Target, the HPt domain-containing protein from Imperialibacter (the chain shown may be one domain of it): MNTAVTLEQPKPLNIDFSIYTDDDQEFKKELCLLLVDNVKELHAALQESVQAGNLATFSATCHKVAVSIDMIDDHHVNTLIEKVKDAFYAQHPLLIAQYTSRLSAALLQLVIDIEAEIAMR
Starting binder, a nanobody: QVQLVESGGGSAQPGGSLRLSCAVSGSIFRIRAYGWFRQAPGKQRELVARIITGLDLTNYADSVKGRFTISRDNGWNTVYLQSNSLKPEDSAVYYCNVIAADESDFRLYDYWGQGTQVTVSS

Predicted complex (target, then binder):
Amino acid sequence: MNTAVTLEQPKPLNIDFSIYTDDDQEFKKELCLLLVDNVKELHAALQESVQAGNLATFSATCHKVAVSIDMIDDHHVNTLIEKVKDAFYAQHPLLIAQYTSRLSAALLQLVIDIEAEIAMR
Amino acid sequence: QVQLVESGGGSAQPGGSLRLSCAVSGSIFRIRAYGWFRQAPGKQRELVARIITGLDLTNYADSVKGRFTISRDNGWNTVYLQSNSLKPEDSAVYYCNVIAADESDFRLYDYWGQGTQVTVSS
């Protein structure tokens, strides 16, 4: 279970759940829980890559959870993922620190947003 | 420009089996989900099964759980419905459905087949 940290109010997702779930609330819950797990895995991989000083774990996890990230299609998150990769490829320490911090916060917010969908009817 | 062609329908005895197939062709960018729906005369179309691509996640109507299995073939853009232990109430036109991103705007759309009849004798 996620911690009881209140960062921001939940934001609407771009996912049209009705098209995937056919208004089946239990199936929607299954999908959301799987998306949450994948976003949390990506967040953990980002932290590991920051500590290691390279993108190996983050890039591998991006590939592993690509379907989930693509389905969520959050423009802010997607932009930050690319900026983190670009900063590491450029070996730019200040941009690495800036964008990994921003992406970490965006991923935690995305978990909050998806968990709010589990609570909705 | 996108075509979904169902096959494998026909007549069955109660307790029998049929395997439905749906081949997807044309200018499809990315398939996000496959589905099977059915419609009996005088009834609304209802979901039978859904599979979300890439996320080992399937959903079934309560009336078919344990009897029907949806599956897909990654290499051929084909979805299947293995329909076992058929009952007269399974008689309907079965439609293939695909949720896919359109190449021009990257938005998700439904695509539908023309349907295949399944008739289970009473």
């Amino acid at each position: 279970m996620n911690t009881a940290v209140t960062l921001e109010q939940p934001k609407p997702l771009n996912i049209d759940f009705s098209i995937y779930t056919d208004d089946d609330q239990e199936f929607k819950k299954e999908l959301c829980l799987l998306l949450v797990d994948n976003v949390k895995e990506l967040h953990a991989a980002l932290q590991e890559s920051v500590q290691a000083g390279n993108l190996a774990t983050f890039s591998a996890t991006c590939h592993k959870v690509a379907v989930s990230i693509d389905m969520i299609d959050d423009h802010h998150v997607n932009t930050l993922i690319e900026k983190v990769k670009d900063a590491f490829y450029a070996q730019h320490p200040l941009l690495i620190a800036q964008y990994t911090s921003r992406l970490s916060a965006a991923l935690l917010q995305l978990v909050i947003d998806i968990e709010a969908e589990i609570a909705m009817r | 420009q996108v075509q979904l062609v169902e096959s494998g329908g026909g007549s069955a005895q109660p307790g029998g089996s049929l395997r439905l197939s749906c081949a997807v062709s044309g200018s499809i960018f990315r398939i996000r989900a496959y589905g099977w729906f059915r419609q009996a005369p005088g009834k609304q179309r209802e979901l039978v099964a859904r599979i979300i691509t890439g996320l080992d996640l399937t959903n079934y109507a309560d009336s078919v759980k344990g009897r029907f299995t949806i599956s897909r073939d990654n290499g051929w853009n084909t979805v299947y419905l293995q329909s076992n232990s058929l009952k007269p109430e399974d008689s309907a036109v079965y439609y293939c459905n695909v949720i896919a991103a359109d190449e021009s705007d990257f938005r998700l759309y439904d695509y539908w087949g023309q349907g295949t009849q399944v008739t289970v004798s009473s």

Residues are numbered sequentially along each chain shown, not by an antibody scheme. Every structure here is a computed model, and every change in binding is a prediction, not a measurement. Whether any of these designs really binds is unknown.

The site on the target mixes grease and acid. Helical residues I19, Y20, F27, L31, L34, V67 and M71 offer mostly hydrophobic surface, while D22, D24, E30 and D70 add negative charge. In the starting model, binder CDR1 brings R30 and R32 to target D70, with A33 against Y20. In CDR2, R50 forms a salt bridge with D22 and its side chain hydrogen-bonds to the backbone of I19. I52, L55 and L57 cover the hydrophobic helices, and N59 hydrogen-bonds to D24. CDR3 adds I99 against I19 and Y20, L108 against Y20, and D110 against I19. Framework residue L47 touches D22.

The first mutant is T53Y+L55Y, in CDR2. T53 only grazes target V67, while L55 sits against L34, V67 and M71. As long as T53Y+L55Y is included, the binder is predicted to underperform the best design so far, which stays unchanged. Y53 now rests on V67, and Y55 gains hydrogen bonds to N38 and S68 but loses M71. The likely reason is that a polar hydroxyl suits this greasy patch less well than leucine, though the two replacements are not separated.

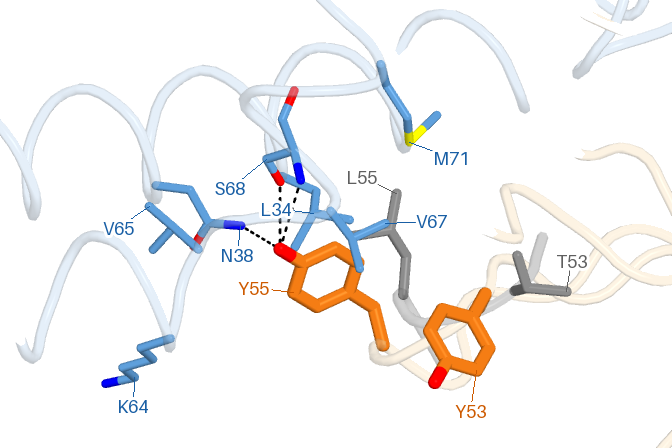
T53Y and L55Y in close-up, with the old side chains gray, the new ones orange and target residues including L34, N38, V67, S68 and M71 blue. Each close-up shows one of several predicted models, with close polar atoms joined by dashes; the text goes by what most predictions agree on, which may be fewer bonds.

Next is R50H, also in CDR2. R50 holds D22 through a salt bridge and the backbone of I19 through a hydrogen bond. Predicted binding strength for the R50H mutant seems far lower than for the best design so far, so R50 stays. The model gives no reliable placement for H50, so its contacts can't be read. Histidine is shorter and usually uncharged, which probably costs the pairing with D22.

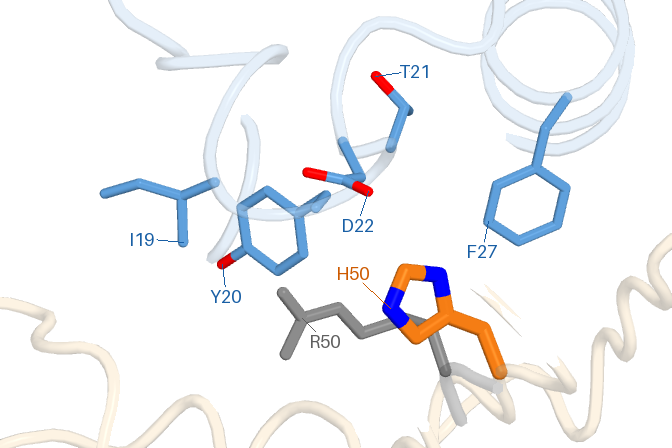
R50H in close-up, with target residues I19, Y20, T21, D22 and F27.

The same position is then tried as R50K, against the same two partners, D22 and I19. The R50K mutant is annotated as affinity-preserving, again by prediction; it is not carried forward. K50 keeps both the salt bridge with D22 and the hydrogen bond to the I19 backbone, while A33 loses Y20 and L47 loses D22. A retained positive charge is the likely reason the swap is tolerated.

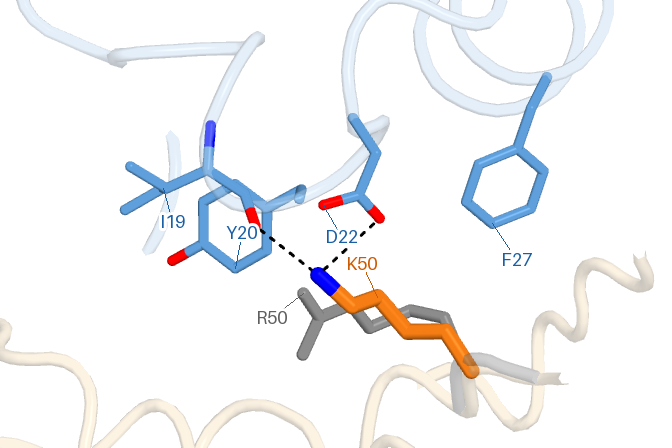
R50K in close-up, with target residues I19, Y20, D22 and F27.

In CDR3, I99L exchanges one hydrophobic side chain for another of equal size. I99 lies against I19 and Y20. In the I99L mutant, the bond with the target is modelled as weaker than in the best design so far, and I99 is kept. L99 touches the same two residues, but R50 loses its salt bridge with D22, R32 its contact with D70, and A33 its contact with Y20. The altered side-chain shape may disturb these neighbors; L99's own contacts don't explain the drop.

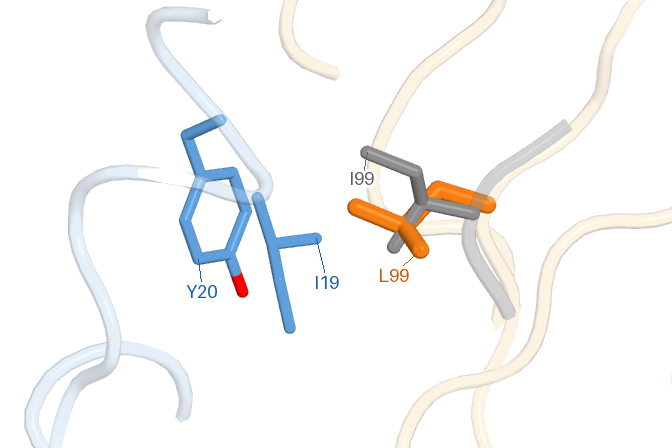
I99L in close-up, beside target residues I19 and Y20.

R32L+T53A joins CDR1 and CDR2. R32 touches Y20 and forms a salt bridge with D70; T53 only grazes V67. If R32L+T53A is made, binding to the target is likely to be better, according to the prediction, and this mutant becomes the best design so far. L32 reaches Y20, V67, D70 and M71, while A53 still only grazes V67. R30 keeps its salt bridge with D70 and now also touches A66 and V67. A hydrophobic side chain probably suits V67 and M71 better than a second arginine, though T53A may contribute.

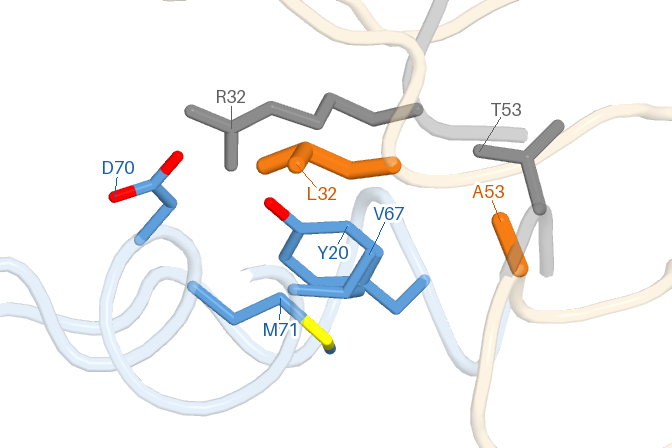
R32L and T53A in close-up, with target residues Y20, V67, D70 and M71.

L55Y+L57M returns to CDR2. In the current model, L55 rests on L34 alone, and L57 covers F27, E30, L31 and L34. As long as L55Y+L57M is included, the binder is expected to underperform the best design so far; neither replacement is kept. Y55 again gains hydrogen bonds to N38 and S68, and M57 keeps all of L57's contacts. R50, however, loses its salt bridge with D22. That loss may outweigh the new polar contacts, but the pair leaves each replacement's share unknown.

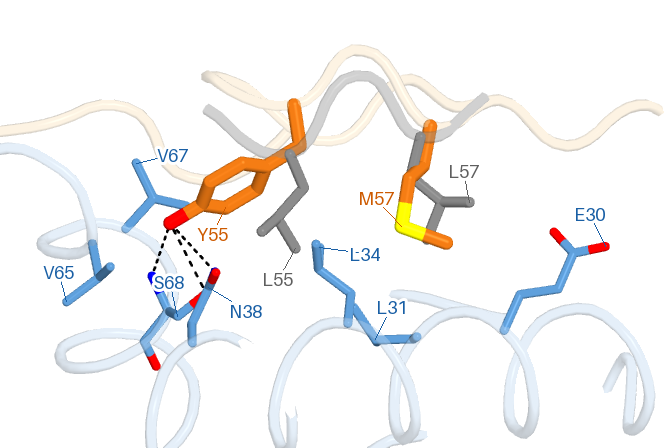
L55Y and L57M in close-up, with target residues including E30, L31, L34, N38, V67 and S68.

A101K+Y109T+D110P changes three CDR3 residues, none of which has a steady contact with the target in the current model. Predicted binding strength for the A101K+Y109T+D110P mutant seems higher than for the best design so far, and all three replacements are carried forward. K101 forms salt bridges with D70 and D73; T109 and P110 still touch nothing steadily. The new positive charge facing two acids is a likely contributor, but the other two replacements are not tested apart from it.

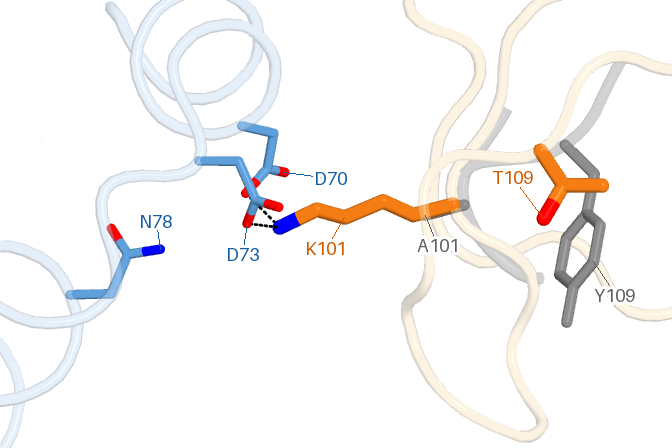
A101K and Y109T in close-up, with target residues D70, D73 and N78.

L108I follows, also in CDR3. L108 now rests on target I15. The L108I mutant is annotated as affinity-enhancing, by prediction, and becomes the best design so far. I108 turns up against D73 instead, and K101 loses its salt bridge with D73 while keeping the one with D70. These contacts don't explain the gain.

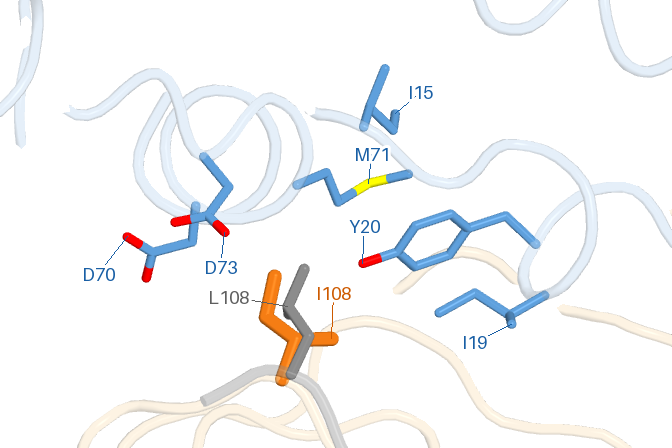
L108I in close-up, with target residues including I15, I19, Y20, D70 and D73.

F29Y adds a hydroxyl to an aromatic ring in CDR1. F29 lies at the edge of the interface, just grazing D70. In the F29Y mutant, the bond with the target is predicted to be about as strong as in the best design so far, which keeps F29. Y29 grazes D70 in the same way and gains no steady contact, consistent with a small effect.

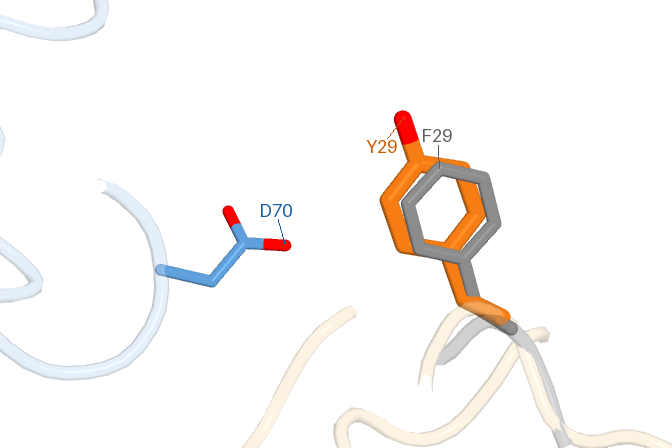
F29Y in close-up, beside target residue D70.

G54D+L57N is another CDR2 pair. G54 only grazes V67, whereas L57 spans F27, E30, L31 and L34. If G54D+L57N is made, binding to the target is likely to be poorer, as modelled, and the pair is dropped. D54 now rests on V67, N57 keeps only L34, and R50 loses its salt bridge with D22. Trading a hydrophobic side chain for a polar one probably weakens the cover over F27 and L31, but G54D is not ruled out as a cause.

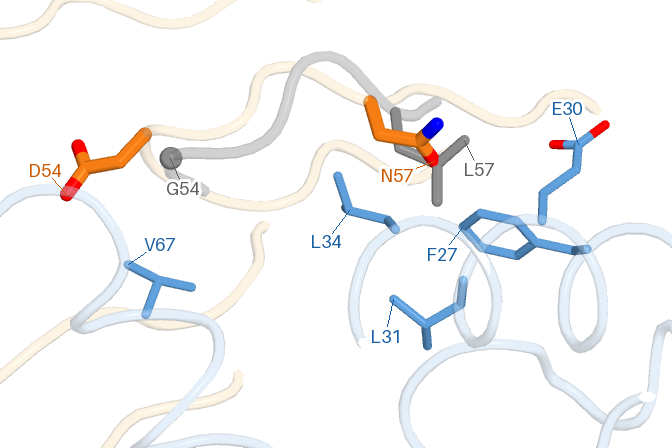
L57N and G54D in close-up, with target residues F27, E30, L31, L34 and V67.

R30G+L32K+I108L spans CDR1 and CDR3. R30 touches A66 and V67 and pairs with D70; L32 covers Y20, V67, D70 and M71; I108 rests on D73. As long as R30G+L32K+I108L is included, the binder is predicted to underperform the best design so far, so all three old residues stay. G30 touches nothing steadily. K32 forms its own salt bridge with D70 but loses V67 and M71, and L108 moves to I19 and Y20. Replacing one charge contact while losing hydrophobic cover is a plausible cause, with the three shares unresolved.

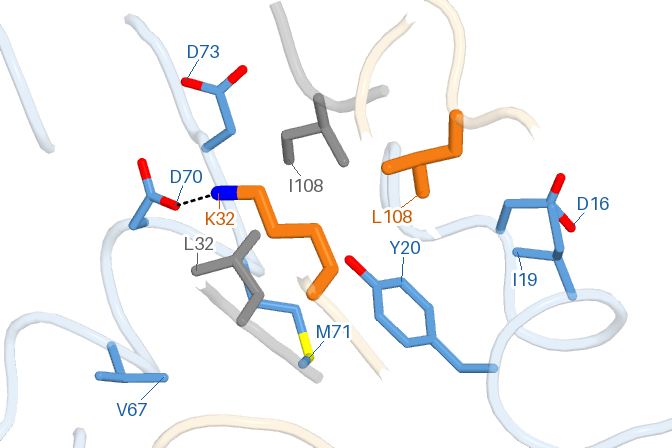
L32K and I108L in close-up, with target residues including I19, Y20, V67, D70, M71 and D73.

F29S+R30Y+L32I stays within CDR1. F29 grazes D70, R30 forms the salt bridge there, and L32 spans Y20, V67, D70 and M71. Predicted binding strength for the F29S+R30Y+L32I mutant seems far lower than for the best design so far, and none of it is kept. S29 has no steady contact, Y30 offers D70 a hydrogen bond but no positive charge, and I32 keeps only Y20 and M71. R50 also loses its salt bridge with D22. Lost charge pairing probably contributes, but the blame can't be divided.

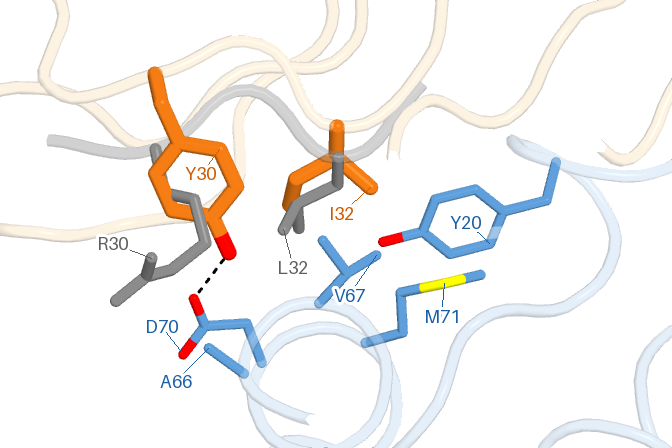
L32I and R30Y in close-up, with target residues Y20, A66, V67, D70 and M71.

I108V trims the CDR3 side chain that rests on D73. The I108V mutant is annotated as affinity-preserving, by prediction, and I108 remains. V108 still touches D73, and K101 regains its salt bridge there. Isoleucine and valine are both hydrophobic and similar in shape, which fits the near tie.

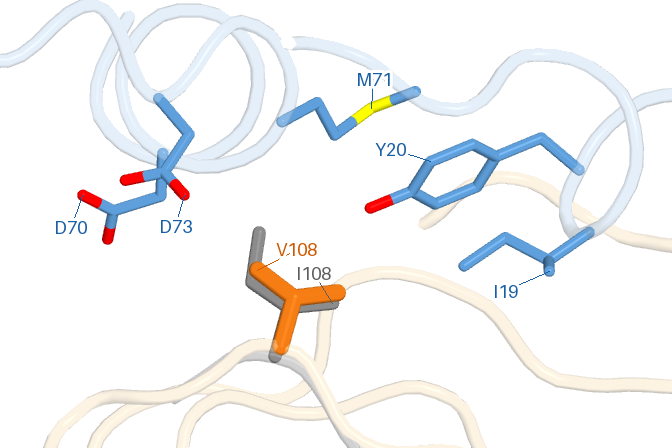
I108V in close-up, with target residues including I19, Y20, D70, M71 and D73.

I31L+L32W+L57T combines two CDR1 replacements with one in CDR2. I31 only grazes V67, L32 covers Y20, V67, D70 and M71, and L57 covers F27, E30, L31 and L34. In the I31L+L32W+L57T mutant, the bond with the target is modelled as far weaker than in the best design so far, which stands. None of the three new side chains is placed reliably, so the model shows no specific cause. The bulk of W32 and the smaller, more polar T57 are both plausible problems.

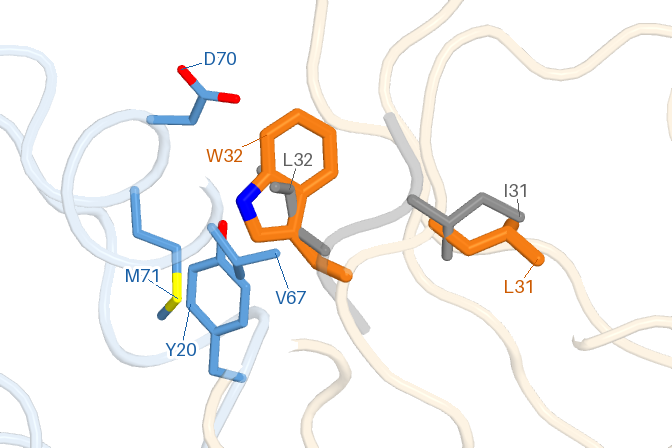
L32W and I31L in close-up, with target residues Y20, V67, D70 and M71.

I31V makes a small trim in CDR1, where I31 only grazes V67. If I31V is made, binding to the target is likely to be comparable, by prediction, and I31 is retained. V31 grazes V67 just as before, and R50 gains a hydrogen bond to the backbone of Y20. Little changes at position 31 itself, which fits the result.

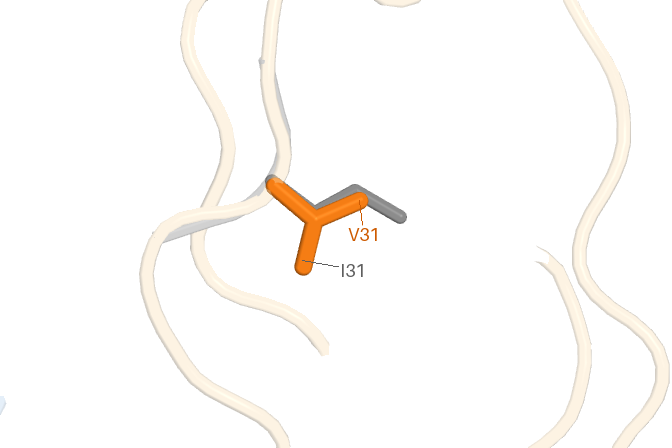
I31V in close-up, with no target residue close enough to be drawn.

The best design overall is therefore the L108I mutant, which also carries R32L, T53A, A101K, Y109T and D110P. It is predicted to bind far better than the starting design.

Final binder: QVQLVESGGGSAQPGGSLRLSCAVSGSIFRILAYGWFRQAPGKQRELVARIIAGLDLTNYADSVKGRFTISRDNGWNTVYLQSNSLKPEDSAVYYCNVIAKDESDFRITPYWGQGTQVTVSS

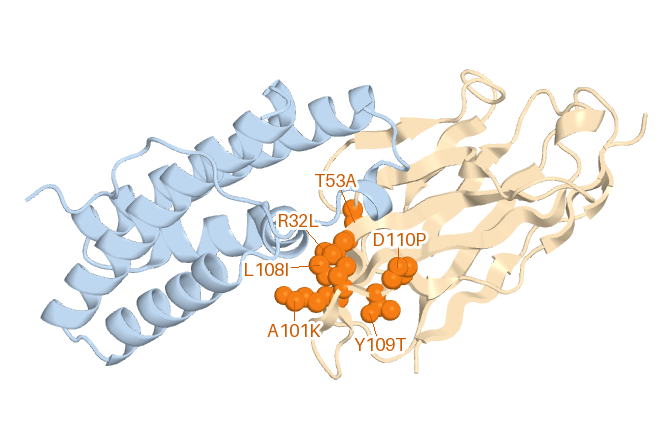
The whole final complex, with the target pale blue, the binder pale orange and the side chains that differ from the start shown as orange spheres.

What the predictions favor for this target is a hydrophobic center flanked by positive charge. At position 50, a long, positively charged side chain suits D22 and the I19 backbone: arginine and lysine rank alike, and histidine falls far behind. At position 30, arginine pairs with D70; glycine and tyrosine appear only in losing combinations, so keeping arginine is sensible but not proven. At position 32, leucine covers Y20, V67 and M71 and arrives in a winning pair, while lysine, isoleucine and tryptophan all appear in losing groups.

Positions 55 and 57 face the greasy helices around F27, L31 and L34, and leucine is the safer choice at both. Tyrosine at 55 loses twice despite its added hydrogen bonds, and methionine, asparagine and threonine at 57 all lose, though always with company. I99 is better left alone, since even leucine costs predicted affinity. Lysine at 101 can reach D70 and sometimes D73, a promising feature whose separate value is untested. At 108, isoleucine beats leucine and valine matches it, for reasons the contacts don't show. Positions 29 and 31 tolerate the gentle changes to tyrosine and valine.

The things to avoid are giving up the positive charge that faces D22, putting polar side chains over the hydrophobic helices, and assuming that a new hydrogen bond repays the contacts lost elsewhere.